# A helical minibinder against ribosomal protein uL18

Our target was uL18, a protein of the bacterial large ribosomal subunit, with this sequence: MKNKKLLKKELRKKRIRSKIQGSDKKPRLSVYRSSKHIYAQVINDSKSETLVSVNDREVKDEKKRSKMEIALESGKIIAQKAIKQKIHEVVFDRNGNKYHGRVKALAEGAREGGLKF

We began from this 89-residue minibinder: HHHHEDNHELRRRVQRLFQRLLRLFQEIKQEAEKKKKKKKKKKKRKKAEDMMDFLILMYPKYAGKNPRSKRRFLRIMQRAFREMQKLAQ

Folding the sequences together gives this model.
């Protein structure tokens, strides 16, 4: 019992320790995906600061866009916001999601919008 | 502390707690995908997902605003964090 709890705690610590970090020069593009939504932030981890973000609700929805199209457009939007802040390179953090589906679409939109990663 | 912290300190605390919530959600999600205990774990994952979706919706409303709004959001996140810890058990 004690040994099992301690082992679980150590495995959690290892996952947390292997997280992707961004910096002043190359901030982290962090993607959150739920079954319903996609959200992204560009984060300066050194300063614990979100520099720009996008919520999928910012995508104009008047055109019957699929969730994939919304994710792609969200990527373009956050890239445009980042470039306005003179951020051209980021480290991509998929937050444990597979590089697939909406996460991939957001990344591709961000690349189309001018971000390098 | 939880008193009248300056805006910069509050911003850092908000961002750090939000990232801790994201990581805790990832643990809950991964546990829900392990094997055999699907029904209970699926409900726990769904609860955690709804909490995270709500926090994400509220983030730009409170986290980028004045110190009062940041303190309120911090309290909301602290409650959500405690609930997610229970779901992770």

The site centered on the target's strand residues Tyr32, Tyr39, Gln41 and Thr50, bordered by one loop carrying Ser34 and Ser35 and another carrying Asn95. Two binder helices lay against it. Every structure you will hear about was modeled, and every verdict on binding is a prediction from the modeled interface rather than a measurement. In each trial a script made a few mutations in the best design so far, which I will call the parent.

## Around the target's Tyr32

Trial 1 combined L22E, Q30M and E49M. On the binder's first helix, Leu22 had rested against the target's Tyr32, and Gln30 had hydrogen-bonded to the target's Arg15. On the second helix, Glu49 had lain against the target's Ser34 and Ser35, hydrogen-bonding to the latter's side chain and backbone. Predicted affinity went down sharply, and the parent stayed. The model could not place this variant reliably. Methionine cannot reproduce glutamate's hydrogen bonds, and a charge may be unwelcome beside the tyrosine ring, but any of the mutations could have been responsible.

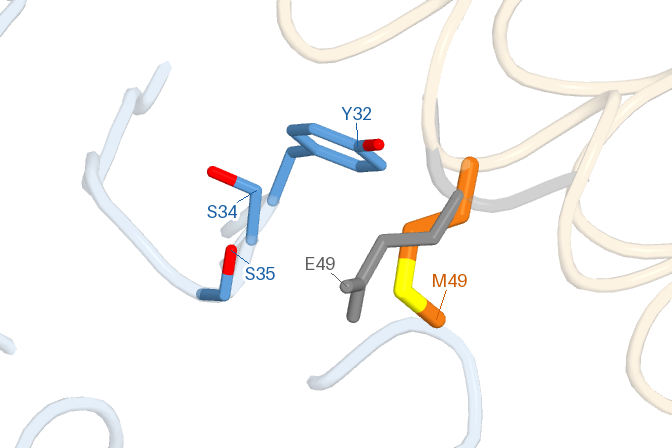
The binder's E49M mutation near the target's Tyr32, Ser34 and Ser35, with the old side chain gray, the new one orange and target residues blue. Only one of the repeated predictions is pictured each time, with dashes for its possible hydrogen bonds; the description keeps to bonds found in a majority of the models.

Trial 2 paired L22F, again replacing the leucine against the target's Tyr32, with Y59D, at a second-helix tyrosine that had grazed the target's Tyr39, Gln41 and Thr50. With these introduced, binding was predicted to stay about the same, so we kept the parent. The binder's Phe22 reached both Tyr32 and Asn95 of the target, while its Asp59 sat near a like charge, the target's Glu58. The pose shifted, and the binder's Gln26 lost its hydrogen bond to the target's Asn95 backbone. Gains and losses may have canceled.

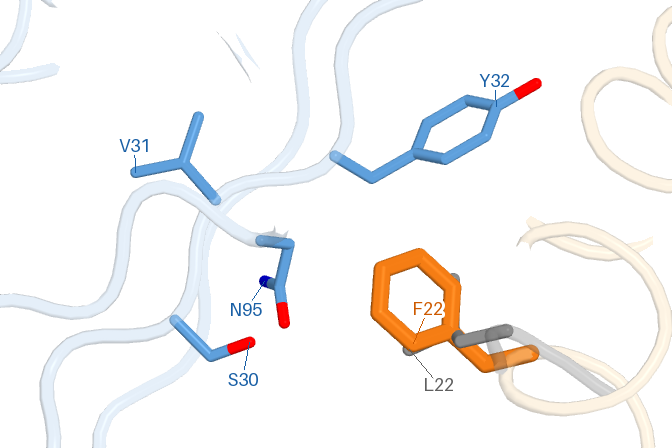
The binder's L22F mutation with the target's Ser30, Val31, Tyr32 and Asn95.

Trial 3 made L22Y, F25L and E27D, all on the first helix. The binder's Leu22 and Phe25 had both leaned on the target's Tyr32, and its Glu27 had formed a salt bridge with the target's Arg12. Binding was expected to decrease relative to the parent, which we retained. No dependable pose emerged. Changing both of these partners of the tyrosine may have spoiled the fit, and the shorter aspartate may have fallen short of the arginine.

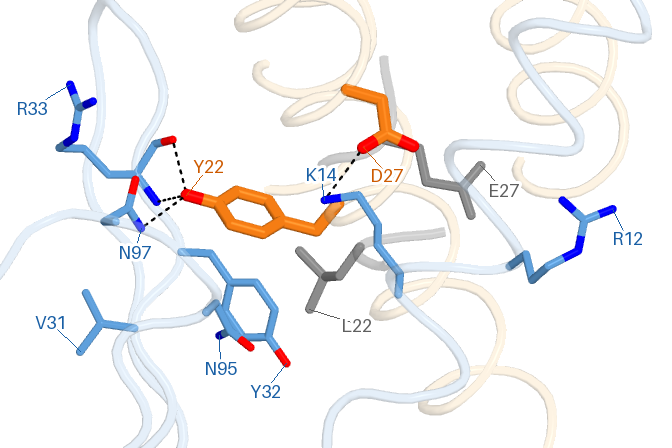
The binder's L22Y and E27D mutations with target residues including Arg12, Tyr32 and Asn95.

## Along the first helix, from the target's Thr50 to its Asn95

Trial 4 brought Q15D and K29Q. The binder's Gln15 had touched the target's Ser48 and hydrogen-bonded to its Thr50. The binder's Lys29 had hydrogen-bonded to the target's Asn97, but lay near the positive charge of the target's Arg33. Predicted affinity went up, and this variant became the parent. Asp15 now sat against the target's Thr50 and bonded to its backbone, while Gln29 bonded to the backbone of the target's Arg33. The binder's Arg16, Gln19 and Gln26 also settled against the target's Ser48, Ile43 and Tyr32, respectively. Aspartate is a good acceptor for a backbone NH, and glutamine removed a likely repulsion, so either could have helped.

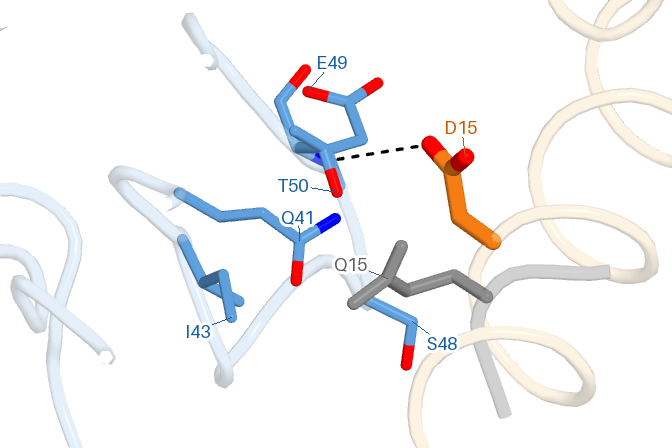
The binder's Q15D mutation with the target's Gln41, Ile43, Ser48, Glu49 and Thr50.

Trial 5 introduced F18L, Q26N and P60T. The binder's Phe18 had lain on the target's Tyr39 and Gln41, and its Gln26 on the target's Tyr32 and Asn95. Pro60, on the second helix, had no lasting contact. The model predicted that binding would improve, and all three mutations were carried forward. Asn26 hydrogen-bonded to the target's Asn95, Thr60 met the target's Asn55, and Leu18 only brushed its former partners. Elsewhere, the binder's Gln19 gained a bond to the target's Arg28 and its Asp53 one to the target's Tyr32, although its Gln29 let go of the target's Arg33. The shorter amide may have suited the distance to Asn95, and removing proline may have eased the helix; we cannot divide the credit.

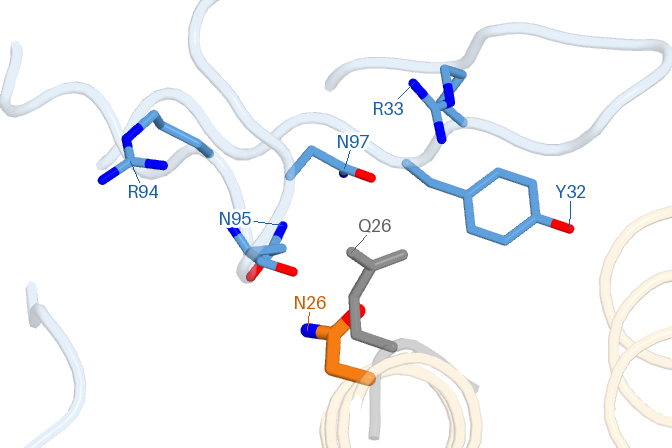
The binder's Q26N mutation with the target's Tyr32, Arg33, Arg94, Asn95 and Asn97.

## The target's serine loop and the face beside it

Trial 6 combined R16E and E49H. The binder's Arg16 had rested on the target's Ser48, and its Glu49 had touched the target's Ser34 and hydrogen-bonded to Ser35. Binding was expected to fall far below that of the parent, which stayed. The complex had no trustworthy pose. Histidine probably could not copy the way a carboxylate grips a serine hydroxyl and backbone, though reversing the charge at position 16 may also have hurt.

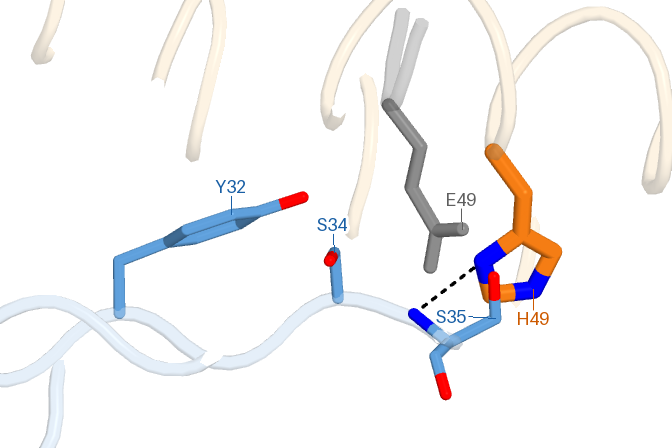
The binder's E49H mutation with the target's Tyr32, Ser34 and Ser35.

Trial 7 made Q30T, E49Q and I56V. The binder's Gln30 had skimmed the target's Gly96, its Glu49 had held the serine loop, and its Ile56 had packed against the target's Tyr32 and Tyr39. Predicted affinity dropped steeply, and we discarded the variant. Again the model could not settle on a placement. Glutamine keeps glutamate's shape without its charge, which suggests that the loop needed the carboxylate itself. However, valine also took a carbon away from the contact with the tyrosines.

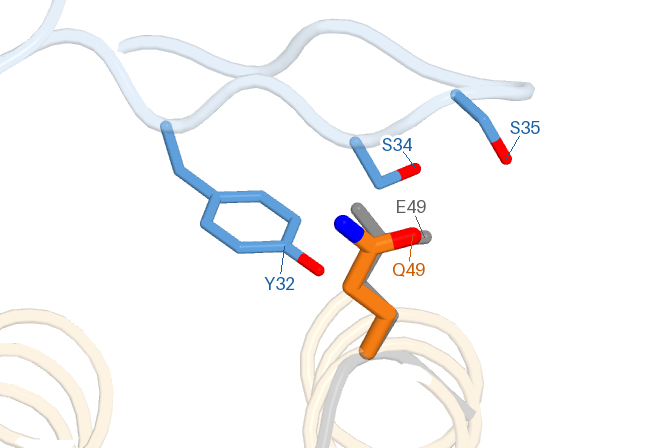
The binder's E49Q mutation with the target's Tyr32, Ser34 and Ser35.

Trial 8 tried V14A, L22Q and Q30R on the first helix. The binder's Val14 had made no regular contact, its Leu22 had lain on the target's Tyr32, and its Gln30 had only grazed the target's Gly96. With these in place, binding was predicted to strengthen, and the variant took over as parent. Gln22 spanned the target's Tyr32 and Asn95, Arg30 lay against the target's Arg17 despite their like charges, and Ala14 remained out of contact. The binder's Gln29 gained a bond to the target's Asn95 backbone, and its Asp15 packed against the target's Thr50. A neutral amide plausibly suited a spot between a ring and a polar loop, but no variant tested it alone.

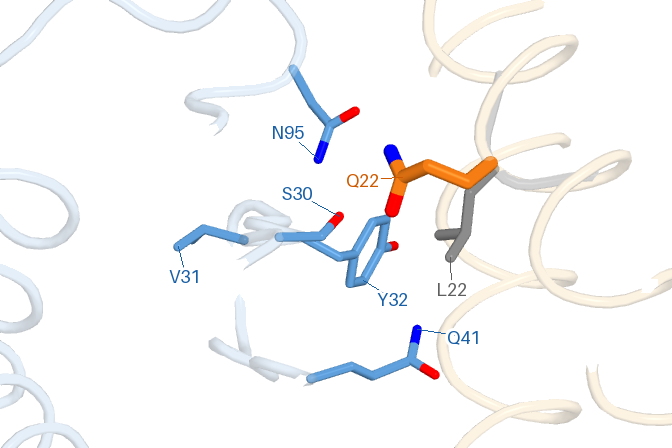
The binder's L22Q mutation with the target's Ser30, Val31, Tyr32, Gln41 and Asn95.

## The binder's positions 25 and 53 and their surroundings

Trial 9 combined H4G, H8K and F25Y. Neither binder histidine had touched the target consistently, while Phe25 had packed on the target's Tyr32. Binding was expected to decrease greatly, so the parent remained. Gly4 made no steady contact, and Lys8 formed a salt bridge with the target's Glu49. Tyr25 left the target's Tyr32 and only brushed its Arg33, Ser34 and Ser35. As the pose shifted, the binder's Gln29 lost its bond to the target's Asn95. The new salt bridge apparently could not make up for the displacement.

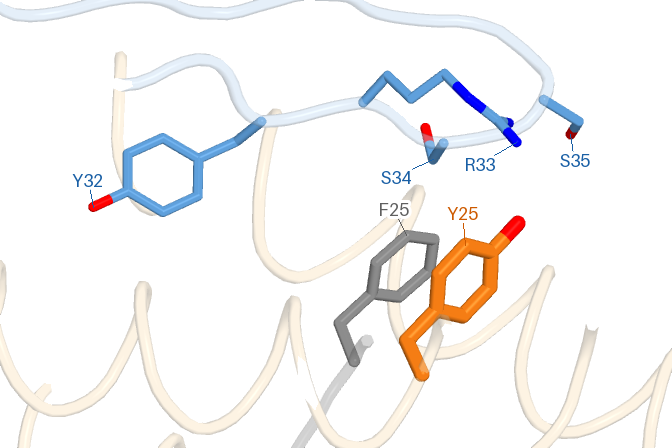
The binder's F25Y mutation with the target's Tyr32, Arg33, Ser34 and Ser35.

Trial 10 paired F25Y, at that same ring against the target's Tyr32, with K42R, at a second-helix lysine with no persistent contact. Predicted affinity was far lower, and we kept the parent. The binder adopted a different pose, with Tyr25 on the target's Ser34 and Arg42 still out of contact. Since the lysine swap was so mild, suspicion fell on the added hydroxyl, which needs room and a hydrogen-bonding partner.

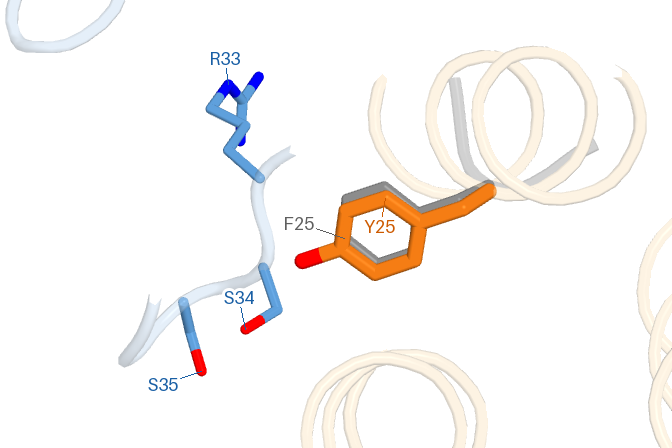
The binder's F25Y mutation with the target's Arg33, Ser34 and Ser35, the old binder laid onto the new pose.

Trial 11 made R16L, N26H and D53F. The binder's Arg16 had touched the target's Ser48, and its Asn26 had bonded to the target's Asn95. Its Asp53, on the second helix, had hydrogen-bonded to the target's Tyr32 and Ser34 while resting against His37. Binding was predicted to weaken severely, and the parent stood. No reliable pose was found. Phenylalanine put a bulky nonpolar ring where a small acceptor had met hydroxyl-bearing residues, a likely cause, though the other mutations also altered contacts.

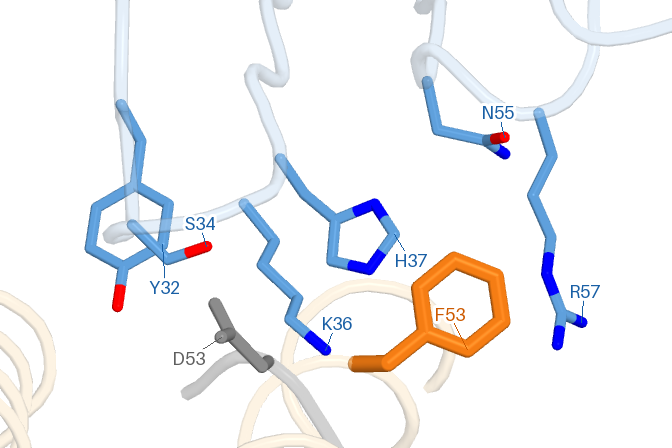
The binder's D53F mutation with the target's Tyr32, Ser34, Lys36, His37, Asn55 and Arg57.

Trial 12 joined N7H, at a first-helix position with no steady contact, to F25Y, at the phenylalanine on the target's Tyr32. The variant was expected to bind much more weakly than the parent and was dropped. His7 stayed clear of the target, and Tyr25 again merely grazed the target's Arg33 and serine loop. In the shifted pose, the binder's Leu18 reached the target's Tyr32, but its Asp15 lost the target's Thr50 and its Gln19 the target's Ile43. One hydroxyl seemed able to disturb contacts several helical turns away.

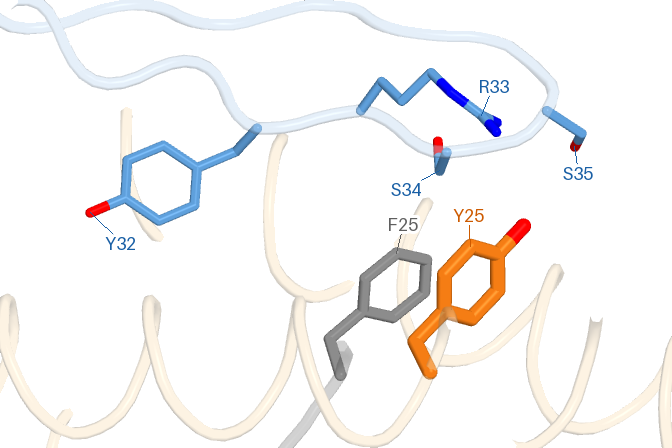
The binder's F25Y mutation beside the target's Tyr32, Arg33, Ser34 and Ser35.

Trial 13 introduced F25I, Q29E and R30K. In the parent, these binder positions had respectively packed on the target's Tyr32, bonded to its Asn95 backbone and lain against its Arg17. Predicted affinity went down by a wide margin, leaving the parent in place. In a different pose, Glu29 formed a salt bridge with the target's Arg33, while Ile25 and Lys30 held no steady contact. Isoleucine is nonpolar, but probably lacked the reach and flat face to replace the ring.

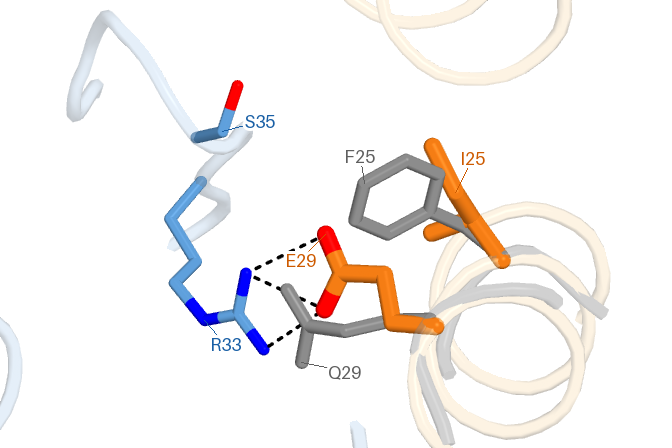
The binder's Q29E and F25I mutations with the target's Arg33 and Ser35, the old binder laid onto the new pose.

Trial 14 combined Q22E, E27I and D53L. The binder's Gln22 had spanned the target's Tyr32 and Asn95, its Glu27 by now had no lasting partner, and its Asp53 had bonded to the target's Tyr32 and Ser34. With these mutations, the model predicted much weaker binding, and the parent was kept. The variant could not be placed with confidence. Leucine is close to aspartate in shape but cannot make its hydrogen bonds. Glutamate at position 22 had also appeared in trial 1, so it too was suspect.

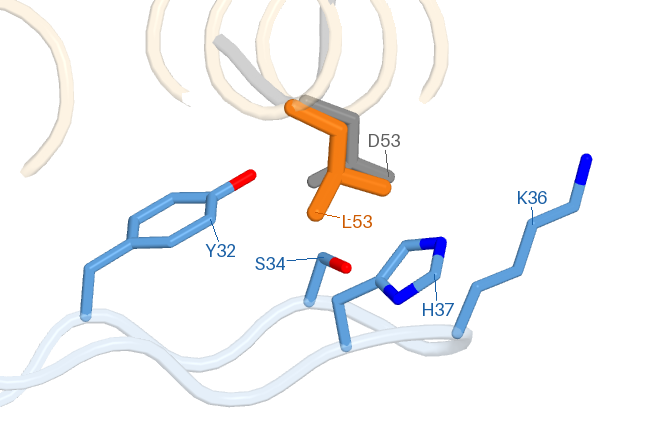
The binder's D53L mutation with the target's Tyr32, Ser34, Lys36 and His37, the variant laid onto the earlier design's pose.

Trial 15 made R12K, E27L and E33T on the first helix. The binder's Arg12 had brushed the target's Lys47 and Ser48, its Glu27 had no regular contact, and its Glu33 had skimmed the target's Gly96. Binding was expected to decrease sharply, and we stayed with the parent. The pose changed, with Leu27 on the target's Leu7, Lys12 just touching the target's Ser48, and Thr33 free. The new leucine may have favored a competing placement, but the light contacts that were altered do not explain so large a loss.

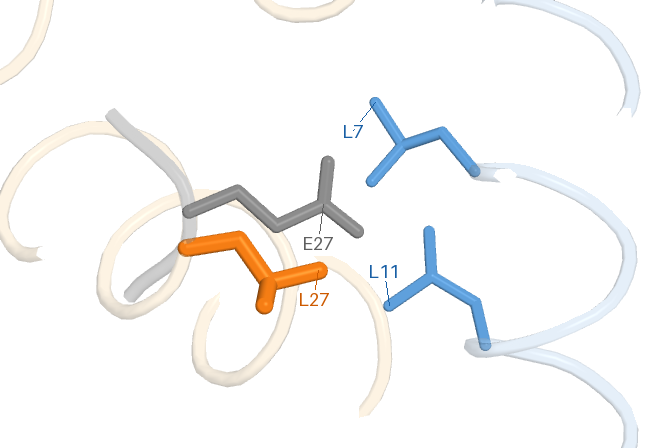
The binder's E27L mutation with the target's Leu7 and Leu11, the old binder laid onto the new pose.

Trial 16 paired F25Y, replacing the ring on the target's Tyr32, with K41A, at a second-helix lysine that had no steady partner. Predicted affinity fell a long way, and the parent remained. Ala41 stayed out of contact, while Tyr25, in a different pose, lay on the target's Ser34 and bonded to its Ser35 backbone. F25Y was never tested alone, but the same result with four different sets of companions strongly suggested that tyrosine did not fit the parent's arrangement.

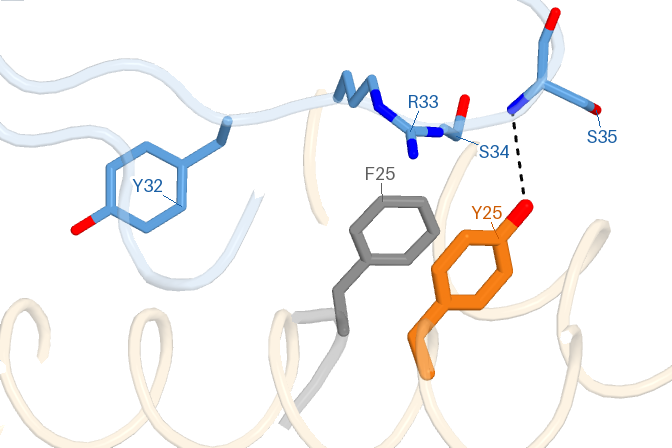
The binder's F25Y mutation shown with the target's Tyr32, Arg33, Ser34 and Ser35.

Trial 17 brought Q29E, R45E and D53E. The binder's Gln29 had bonded to the target's Asn95 backbone, its Arg45 had no consistent contact, and its Asp53 had bonded to the target's Tyr32 and Ser34 beside His37. Binding was predicted to weaken greatly, so the parent was retained. In a different pose, Glu29 and Glu53 formed salt bridges with the target's Arg33 and Arg57, respectively, and Glu29 and Glu45 bonded to the target's Ser35. These attractive pairings came at the expense of the original hydrogen bonds. Position 53 seemed to need aspartate's short length as well as its chemistry.

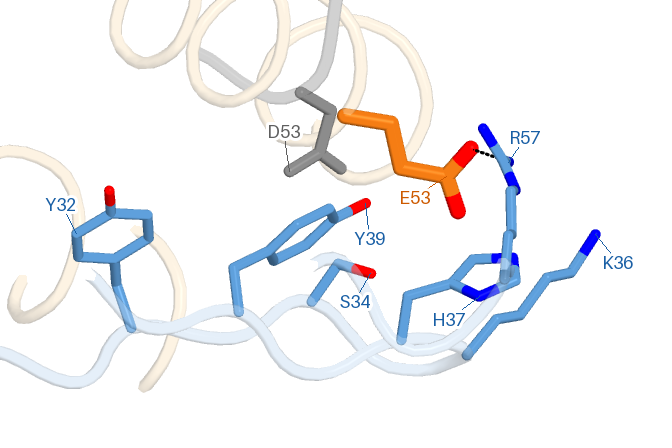
The binder's D53E mutation with the target's Tyr32, Ser34, Lys36, His37, Tyr39 and Arg57.

## The whole interface

The best design was the one from trial 8, carrying V14A, Q15D, F18L, L22Q, Q26N, K29Q, Q30R and P60T. It had a confidently modeled interface and was predicted to bind far better than the starting design.

Here is its sequence: HHHHEDNHELRRRADRLLQRLQRLFNEIQREAEKKKKKKKKKKKRKKAEDMMDFLILMYTKYAGKNPRSKRRFLRIMQRAFREMQKLAQ

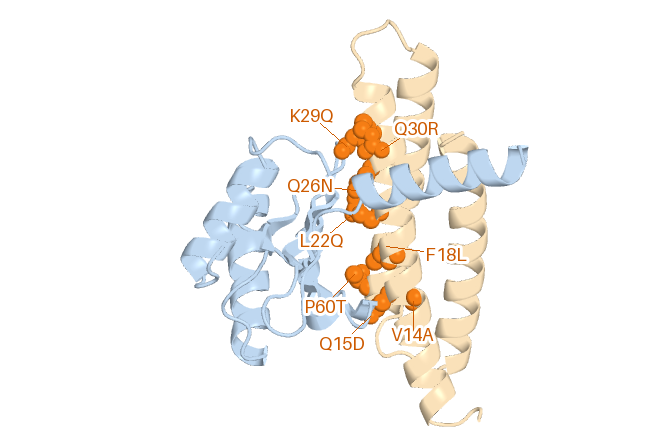
The final complex, with the target pale blue, the binder pale orange and the side chains that differ from the start as orange spheres.

So what did this target want? Remembering that mutations always came in groups, the predictions favored surrounding the target's Tyr32 with the binder's Phe25, Met52 and Ile56, the last also reaching the target's Tyr39. Beside that nonpolar patch, they favored two particular acids on the binder: Glu49 against the target's serine loop, and Asp53 bonded to the target's Tyr32 and Ser34. Along the first helix, they favored Asp15 at the target's Thr50 backbone and neutral amides at positions 22, 26 and 29 around the target's Asn95.

The predictions argued against replacing the binder's Phe25, even with tyrosine, against exchanging its Glu49 or Asp53, even for close relatives, and against glutamate at its positions 22 and 29. Although the target was rich in positive charge, new salt bridges did not rescue variants that moved out of the parent's pose. The designs predicted to bind best kept the contacts around the target's Tyr32 and added well-placed hydrogen bonds nearby.